The target is a thiol-disulfide isomerase or thioredoxin from Lentibacillus.

Target sequence: MKLRDQMPGLEGATDWLNSKPLSKTNWIGEVPVLVYFWSVSCETCKNAIPKLNQLYNSYDGRLAMIAVHMPRTQGDYERAEVRRSAEAHHISQPILIDNDHQLTSRFKTRYVPAFYLFDQDGRLRHKHSGHGGIRTLERRISKIITEIN

Starting binder sequence: SKILKLINRLLKRAIKRHSKFADFADDVLEQEEEENDELDELFSEIMEPFFERINFLEELREEVRKQ

Predicted structure:
Amino acid sequence: MKLRDQMPGLEGATDWLNSKPLSKTNWIGEVPVLVYFWSVSCETCKNAIPKLNQLYNSYDGRLAMIAVHMPRTQGDYERAEVRRSAEAHHISQPILIDNDHQLTSRFKTRYVPAFYLFDQDGRLRHKHSGHGGIRTLERRISKIITEIN
Amino acid sequence: SKILKLINRLLKRAIKRHSKFADFADDVLEQEEEENDELDELFSEIMEPFFERINFLEELREEVRKQ
């Protein structure tokens, strides 16, 4: 994905946790959306999740957030393992289980963790890979929310 | 176990190198008064090999643990 591209559709999920199935039309015109990709087998993803939880909670509905689970190893395909790991790491955001790699393919995600920040018009404003680099993500979120007001 | 210890050492090194570059990239981007799409995309491209290595090593560790 290139910066300023439109947010891909969320169709084709294997399952959803913490939410009913969602569509990008739930947020377009309203709030920015952070989509992040993670895997149960990804230790560096899990190291980033506490900060993502803090961001989700601190914005209290002014930032939508979706955790897309992208399997990498055979064990990652187990829905029960995704649920257990999400609970252990306190993920309360909507979780999209992407066992068929439908979202992975549309976002062109190759490696986890991966972060995609879309503004309220669904335009990509920042993409980031890895557990580091969160300061720029936070700054961009704050700027987008200021722009809406 | 000897193989697992090697994998974990390589992972620690790869994660450390990525973290250093990510901090540098954040420092540079924070000094920009406006969003710099070209620079942001360049840093993303430069960081991709670090994630390829980290992801590969994590997957290899899972395979070794199964055996």

All structures and outcomes here were computed rather than measured, with each change judged by how a model assessed the predicted interface.

## Step 1: K5R and E62V

Together, K5R and E62V were predicted to stabilize the complex, and the variant became the incumbent. Binder position 5 had no lasting target contact with either side chain. In helix 2, E62 had rested against target T73, whereas valine only grazed target S41. Binder E41 also gained a salt bridge to target K127, but neither change can be credited separately.

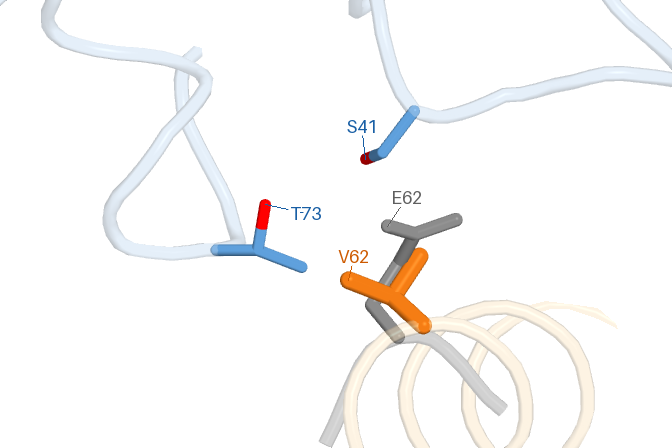
E62V beside target S41 and T73, with the old side chain gray, the new one orange and target residues blue. Dashes in these pictures mark polar contacts in a single prediction; the description keeps to bonds found in a majority of the models.

## Step 2: E58Y

E58Y came out far behind in the prediction and was dropped. The helix 2 glutamate had hydrogen-bonded to the backbone of target E43 and T44 and formed a salt bridge with target R72. Tyrosine lay against target E43 and hydrogen-bonded to target N47, but lost the original bonds. Backbone NH groups and a nearby arginine suit a carboxylate, which probably explains why a bulky neutral ring was a poor substitute.

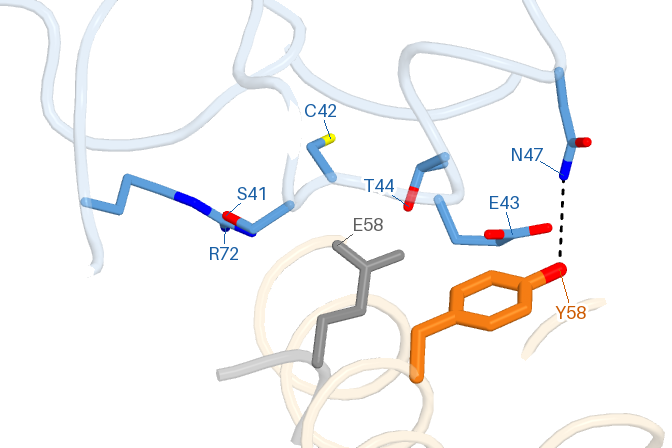
E58Y with target C42, E43, T44, N47 and R72.

## Step 3: E41G and F51Q

Pairing E41G with F51Q left predicted affinity about the same, so the incumbent stayed. Glycine gave up the glutamate's contacts with target K2, L3 and K127. Glutamine kept the phenylalanine's packing against target S129 and G130, reached Y111 and hydrogen-bonded to the V112 backbone. Either the gains offset the losses or neither position mattered much.

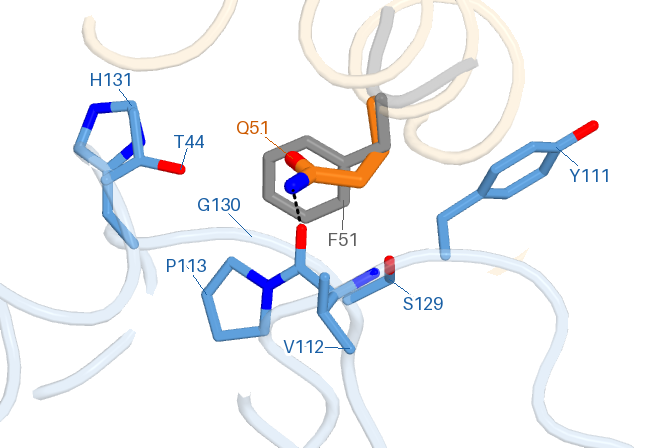
F51Q with target Y111, V112, S129 and G130.

## Step 4: E52M

E52M was computed to be neutral and was not kept. Both side chains lay against target Y111, suggesting that this helix 2 position supplied surface for the ring and did not need its charge.

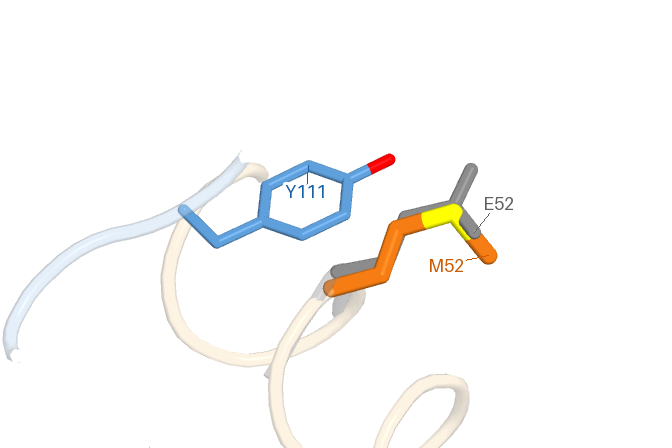
E52M beside target Y111.

## Step 5: E35D

With E35D, the prediction hardly moved, and the incumbent remained. From the loop between the binder's helices, glutamate had formed salt bridges with target R4, R125 and K143. The shorter aspartate paired with R140 and K143 instead. This basic patch seemed to offer enough partners to accommodate either acid.

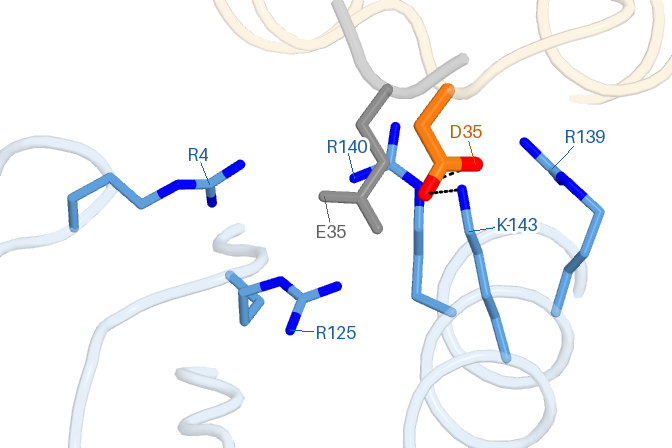
E35D among target R4, R125, R140 and K143.

## Step 6: D40G and E48V

The combination of D40G and E48V was expected to reduce affinity and was discarded. Glycine lost the aspartate's packing against target L3, its hydrogen bond to H126 and its salt bridge to R140. Valine still touched target Y111 but could not replace the salt bridge to R110. Removing either charge pair could have contributed, as could placing flexible glycine in helix 2.

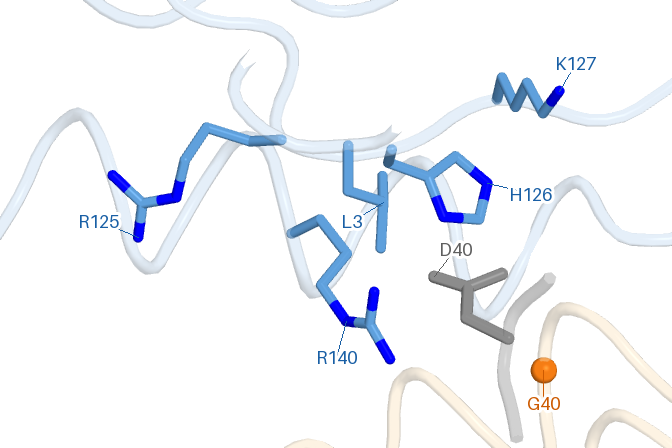
D40G with target L3, H126 and R140.

## Step 7: H18Y

H18Y finished level with the incumbent in the prediction and was set aside. In helix 1, histidine had rested against target G130 and H131, and tyrosine added backbone hydrogen bonds along target S129 to G132. Meanwhile, binder D40 and E41 lost some contacts, so a richer local network brought no net gain.

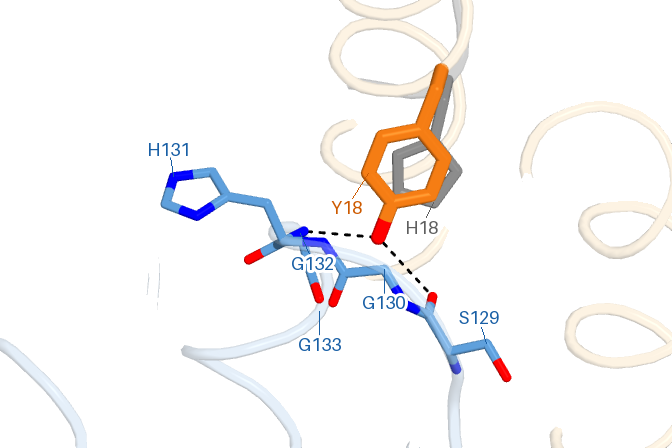
H18Y along target S129, G130, H131 and G132.

## Step 8: D26L and I54D

D26L with I54D was computed to be strongly unfavorable and was rejected. The model could no longer place the binder reliably. In helix 1, D26 had formed a salt bridge with target R135 and a hydrogen bond with T136, both beyond leucine's chemistry. Binder I54 had only brushed target T44 and H131, but a charge there might have disturbed the binder's own packing.

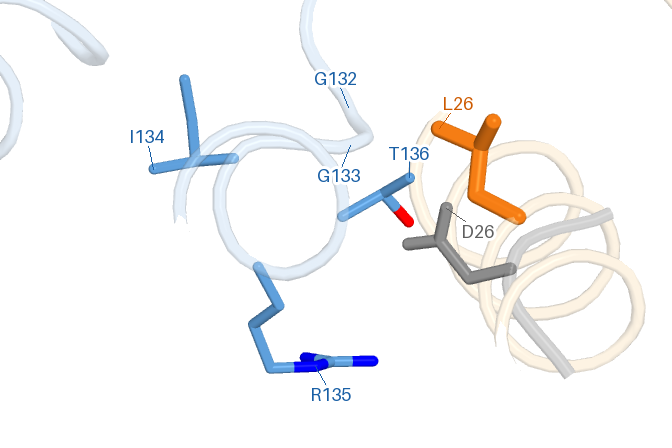
D26L with target G133, R135 and T136.

## Step 9: M47S

The prediction put M47S ahead, making it the new incumbent. The helix 2 methionine had made only glancing contact with target H128 and S129, and serine made no persistent contact. Binder S44 newly settled against target K127. Removing bulk may have let the helix sit more comfortably, though the contacts offer little explanation.

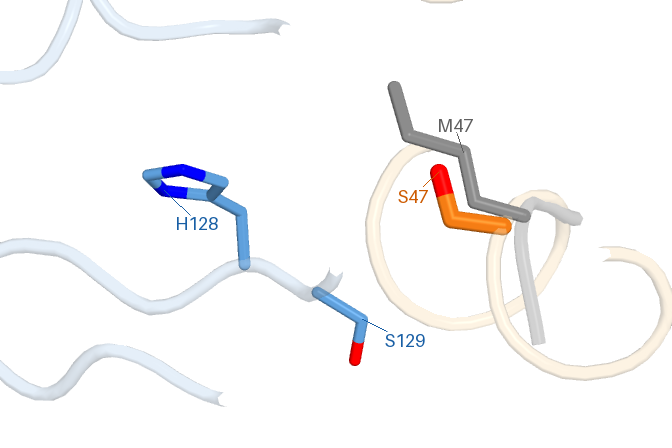
M47S near target H128 and S129.

## Step 10: D26N and N55F

D26N and N55F together were predicted to destabilize the complex severely, and neither was retained. No dependable binding arrangement emerged. Asparagine preserved the size of D26 but removed the charge facing target R135. Binder N55 had hydrogen-bonded to target R72 and the V112 backbone, which a phenylalanine side chain cannot do. Either loss could have been responsible.

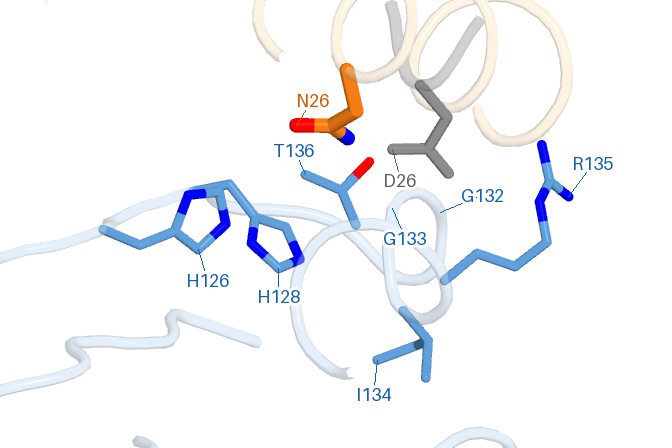
D26N with target G133, R135 and T136.

## Step 11: S19D and D40E

A variant carrying S19D and D40E was expected to enhance affinity and took over as the incumbent. Binder position 19 only skimmed target H131, before and after. E40 kept the aspartate's contacts with target L3, H126 and R140, while binder E35 gained a salt bridge to R140. Longer reach or extra negative charge may have suited this basic surface, but the two changes were not separated.

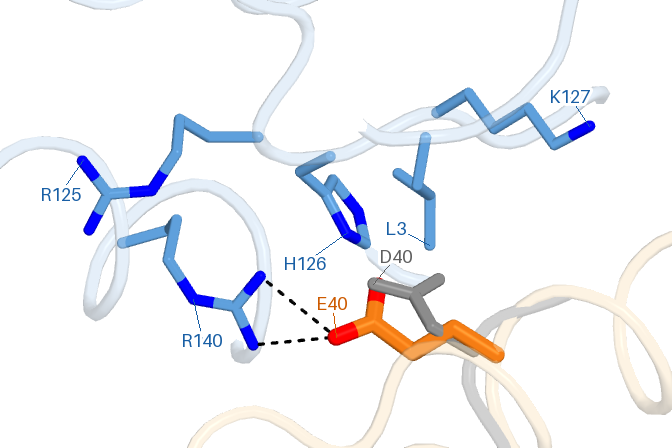
D40E with target L3, H126 and R140.

## Step 12: H18Y and E59I

Combining H18Y with E59I made no appreciable computed difference, and the incumbent stood. Tyrosine again added backbone hydrogen bonds, here to target S129 and G132. Isoleucine lay against target R72 and T73 just as glutamate had, suggesting that binder position 59 did not depend on charge.

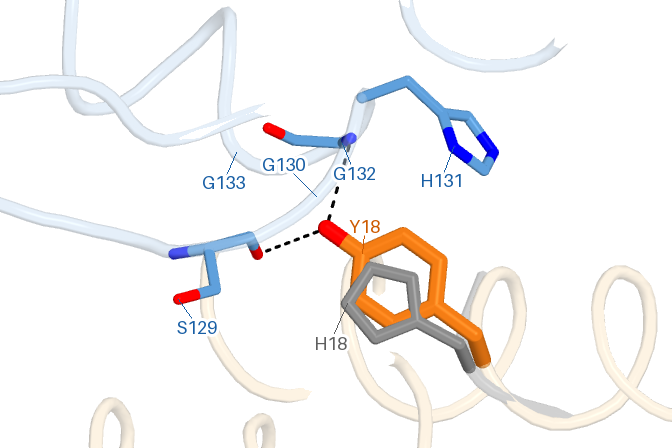
H18Y beside target S129, G130, H131 and G132.

## Step 13: E58H

On its own, E58H was computed to be highly unfavorable and was abandoned. The binder's placement became uncertain. Like tyrosine, histidine lacked the carboxylate that had linked the backbone of target E43 and T44 with R72. Two single changes now pointed to that acid as an anchor.

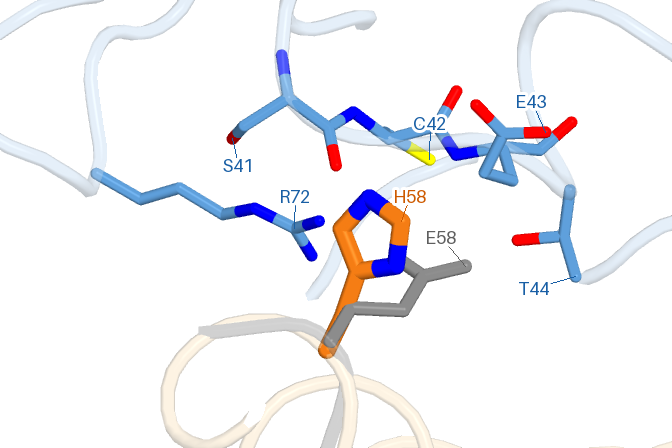
E58H laid onto the earlier design's pose, with target C42, E43, T44 and R72.

## Step 14: E41D and K66A

E41D plus K66A fell behind in the prediction and was not carried forward. Aspartate kept the salt bridge to target K127 but lost the packing and backbone hydrogen bond at L3. Alanine removed the binder's marginal contact with target Q74. Shorter reach is a tempting explanation, but E41G lost more in step 3 without an overall penalty, so the cause remains unclear.

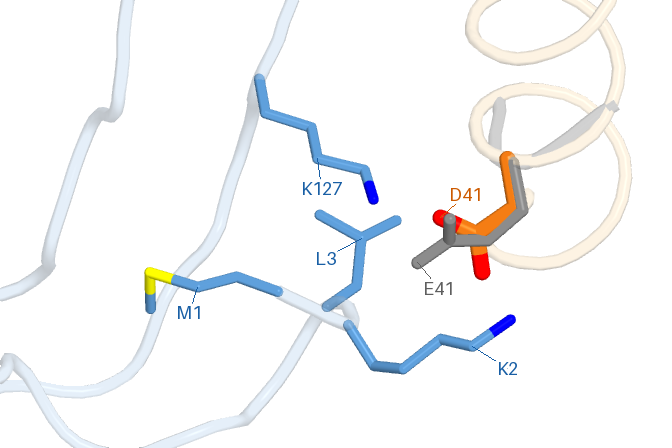
E41D with target K2, L3 and K127.

## Step 15: E35W and E41Y

Introducing E35W and E41Y was expected to reduce affinity sharply, so the incumbent was kept. Tryptophan spread over target R125, R140, K143 and I144 but gave up the loop glutamate's salt bridges. Tyrosine lay against target K2 and L3 without the bonds to K127 and the L3 backbone. Aromatic packing apparently could not replace charge pairing, although each change's share is unknown.

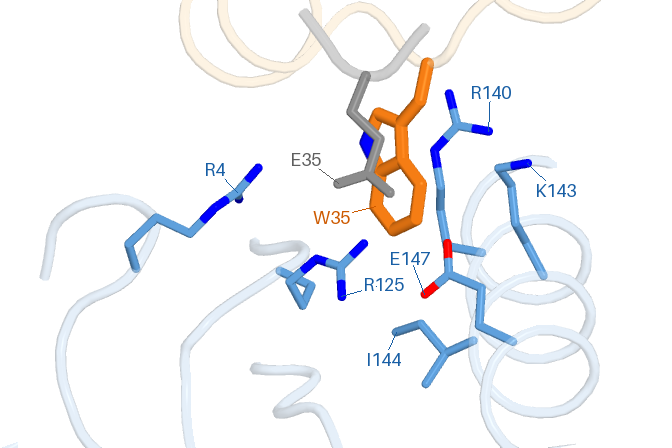
E35W among target R4, R125, R140, K143 and I144.

## Step 16: E40Q

E40Q was predicted to destabilize the complex and was dropped. Glutamine still touched target L3 and hydrogen-bonded to H126, but the salt bridge to R140 disappeared, as did one each from binder D26 and E35. Because the two side chains are nearly the same shape, this comparison suggests that the charge itself mattered, consistent with step 6.

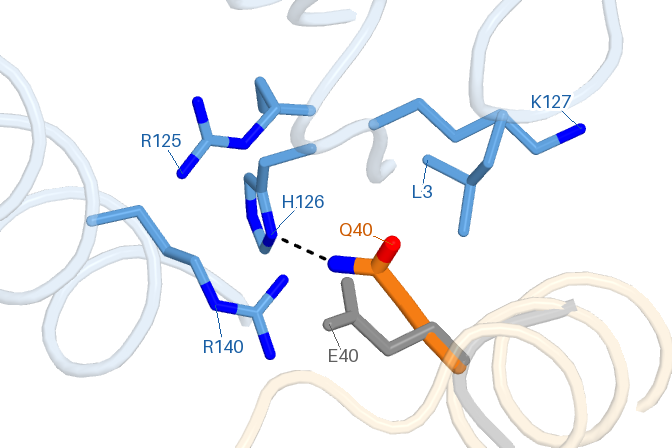
E40Q with target L3, H126 and R140.

## Step 17: H18P and D26Y

The prediction placed H18P with D26Y far behind, and the pair was discarded. The model found no trustworthy position for the binder. Proline replaced a histidine resting on target G130 and could have distorted helix 1. Tyrosine removed the acid serving target R135 and T136 and added bulk beside G133. Again, the effect of replacing D26 was entangled with another change.

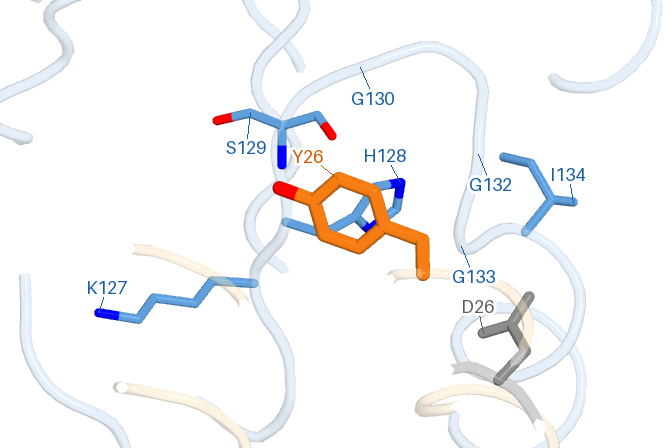
D26Y laid onto the earlier design's pose, near target G130, G132, G133 and I134.

## Step 18: E52R

Reversing a charge with E52R left expected affinity essentially unchanged, and the incumbent held. Arginine lay against target Y111 despite approaching the like-charged R110. As with methionine, a long side chain seemed sufficient.

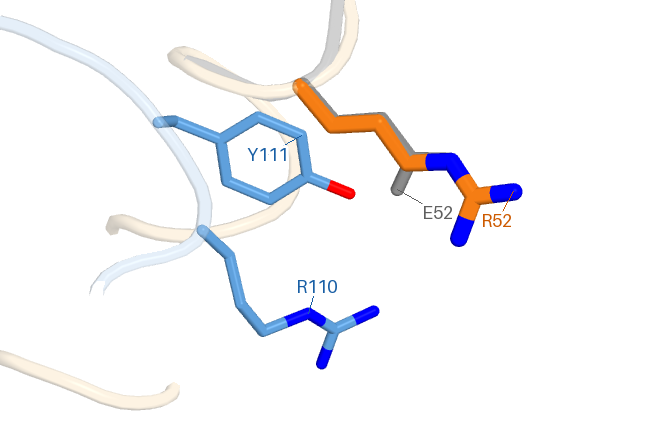
E52R beside target R110 and Y111.

## What the target wants from a binder

The best design was the incumbent from step 11, carrying K5R, S19D, D40E, M47S and E62V. It came out far ahead of the starting binder in the prediction, with a confidently modelled interface.

Final binder sequence: SKILRLINRLLKRAIKRHDKFADFADDVLEQEEEENDELEELFSEISEPFFERINFLEELRVEVRKQ

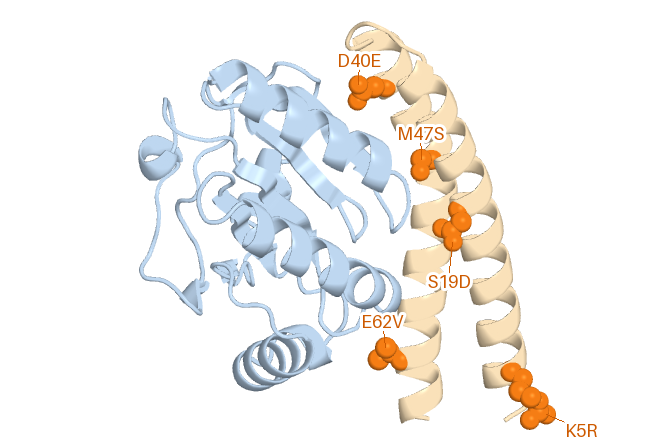
The whole final complex, with the target pale blue, the binder pale orange and side chains that differ from the start as orange spheres.

The predictions favor acids placed against the target's basic and backbone groups. The clearest cases are binder E58, joining target R72 to the E43 and T44 backbone, and an acid at binder position 40, facing target H126 and R140. They also favor keeping glutamate or aspartate at binder position 35, D26 against target R135 and T136, and N55 against target R72 and V112, although the losses at these sites all came from paired changes.

Binder positions 52 and 59 appeared to need packing surface more than a particular charge, position 18 accepted histidine or tyrosine, and a small serine was preferred to methionine at 47. The predictions argue against neutralizing the anchoring acids or exchanging them for bulky rings, even when those rings make new contacts.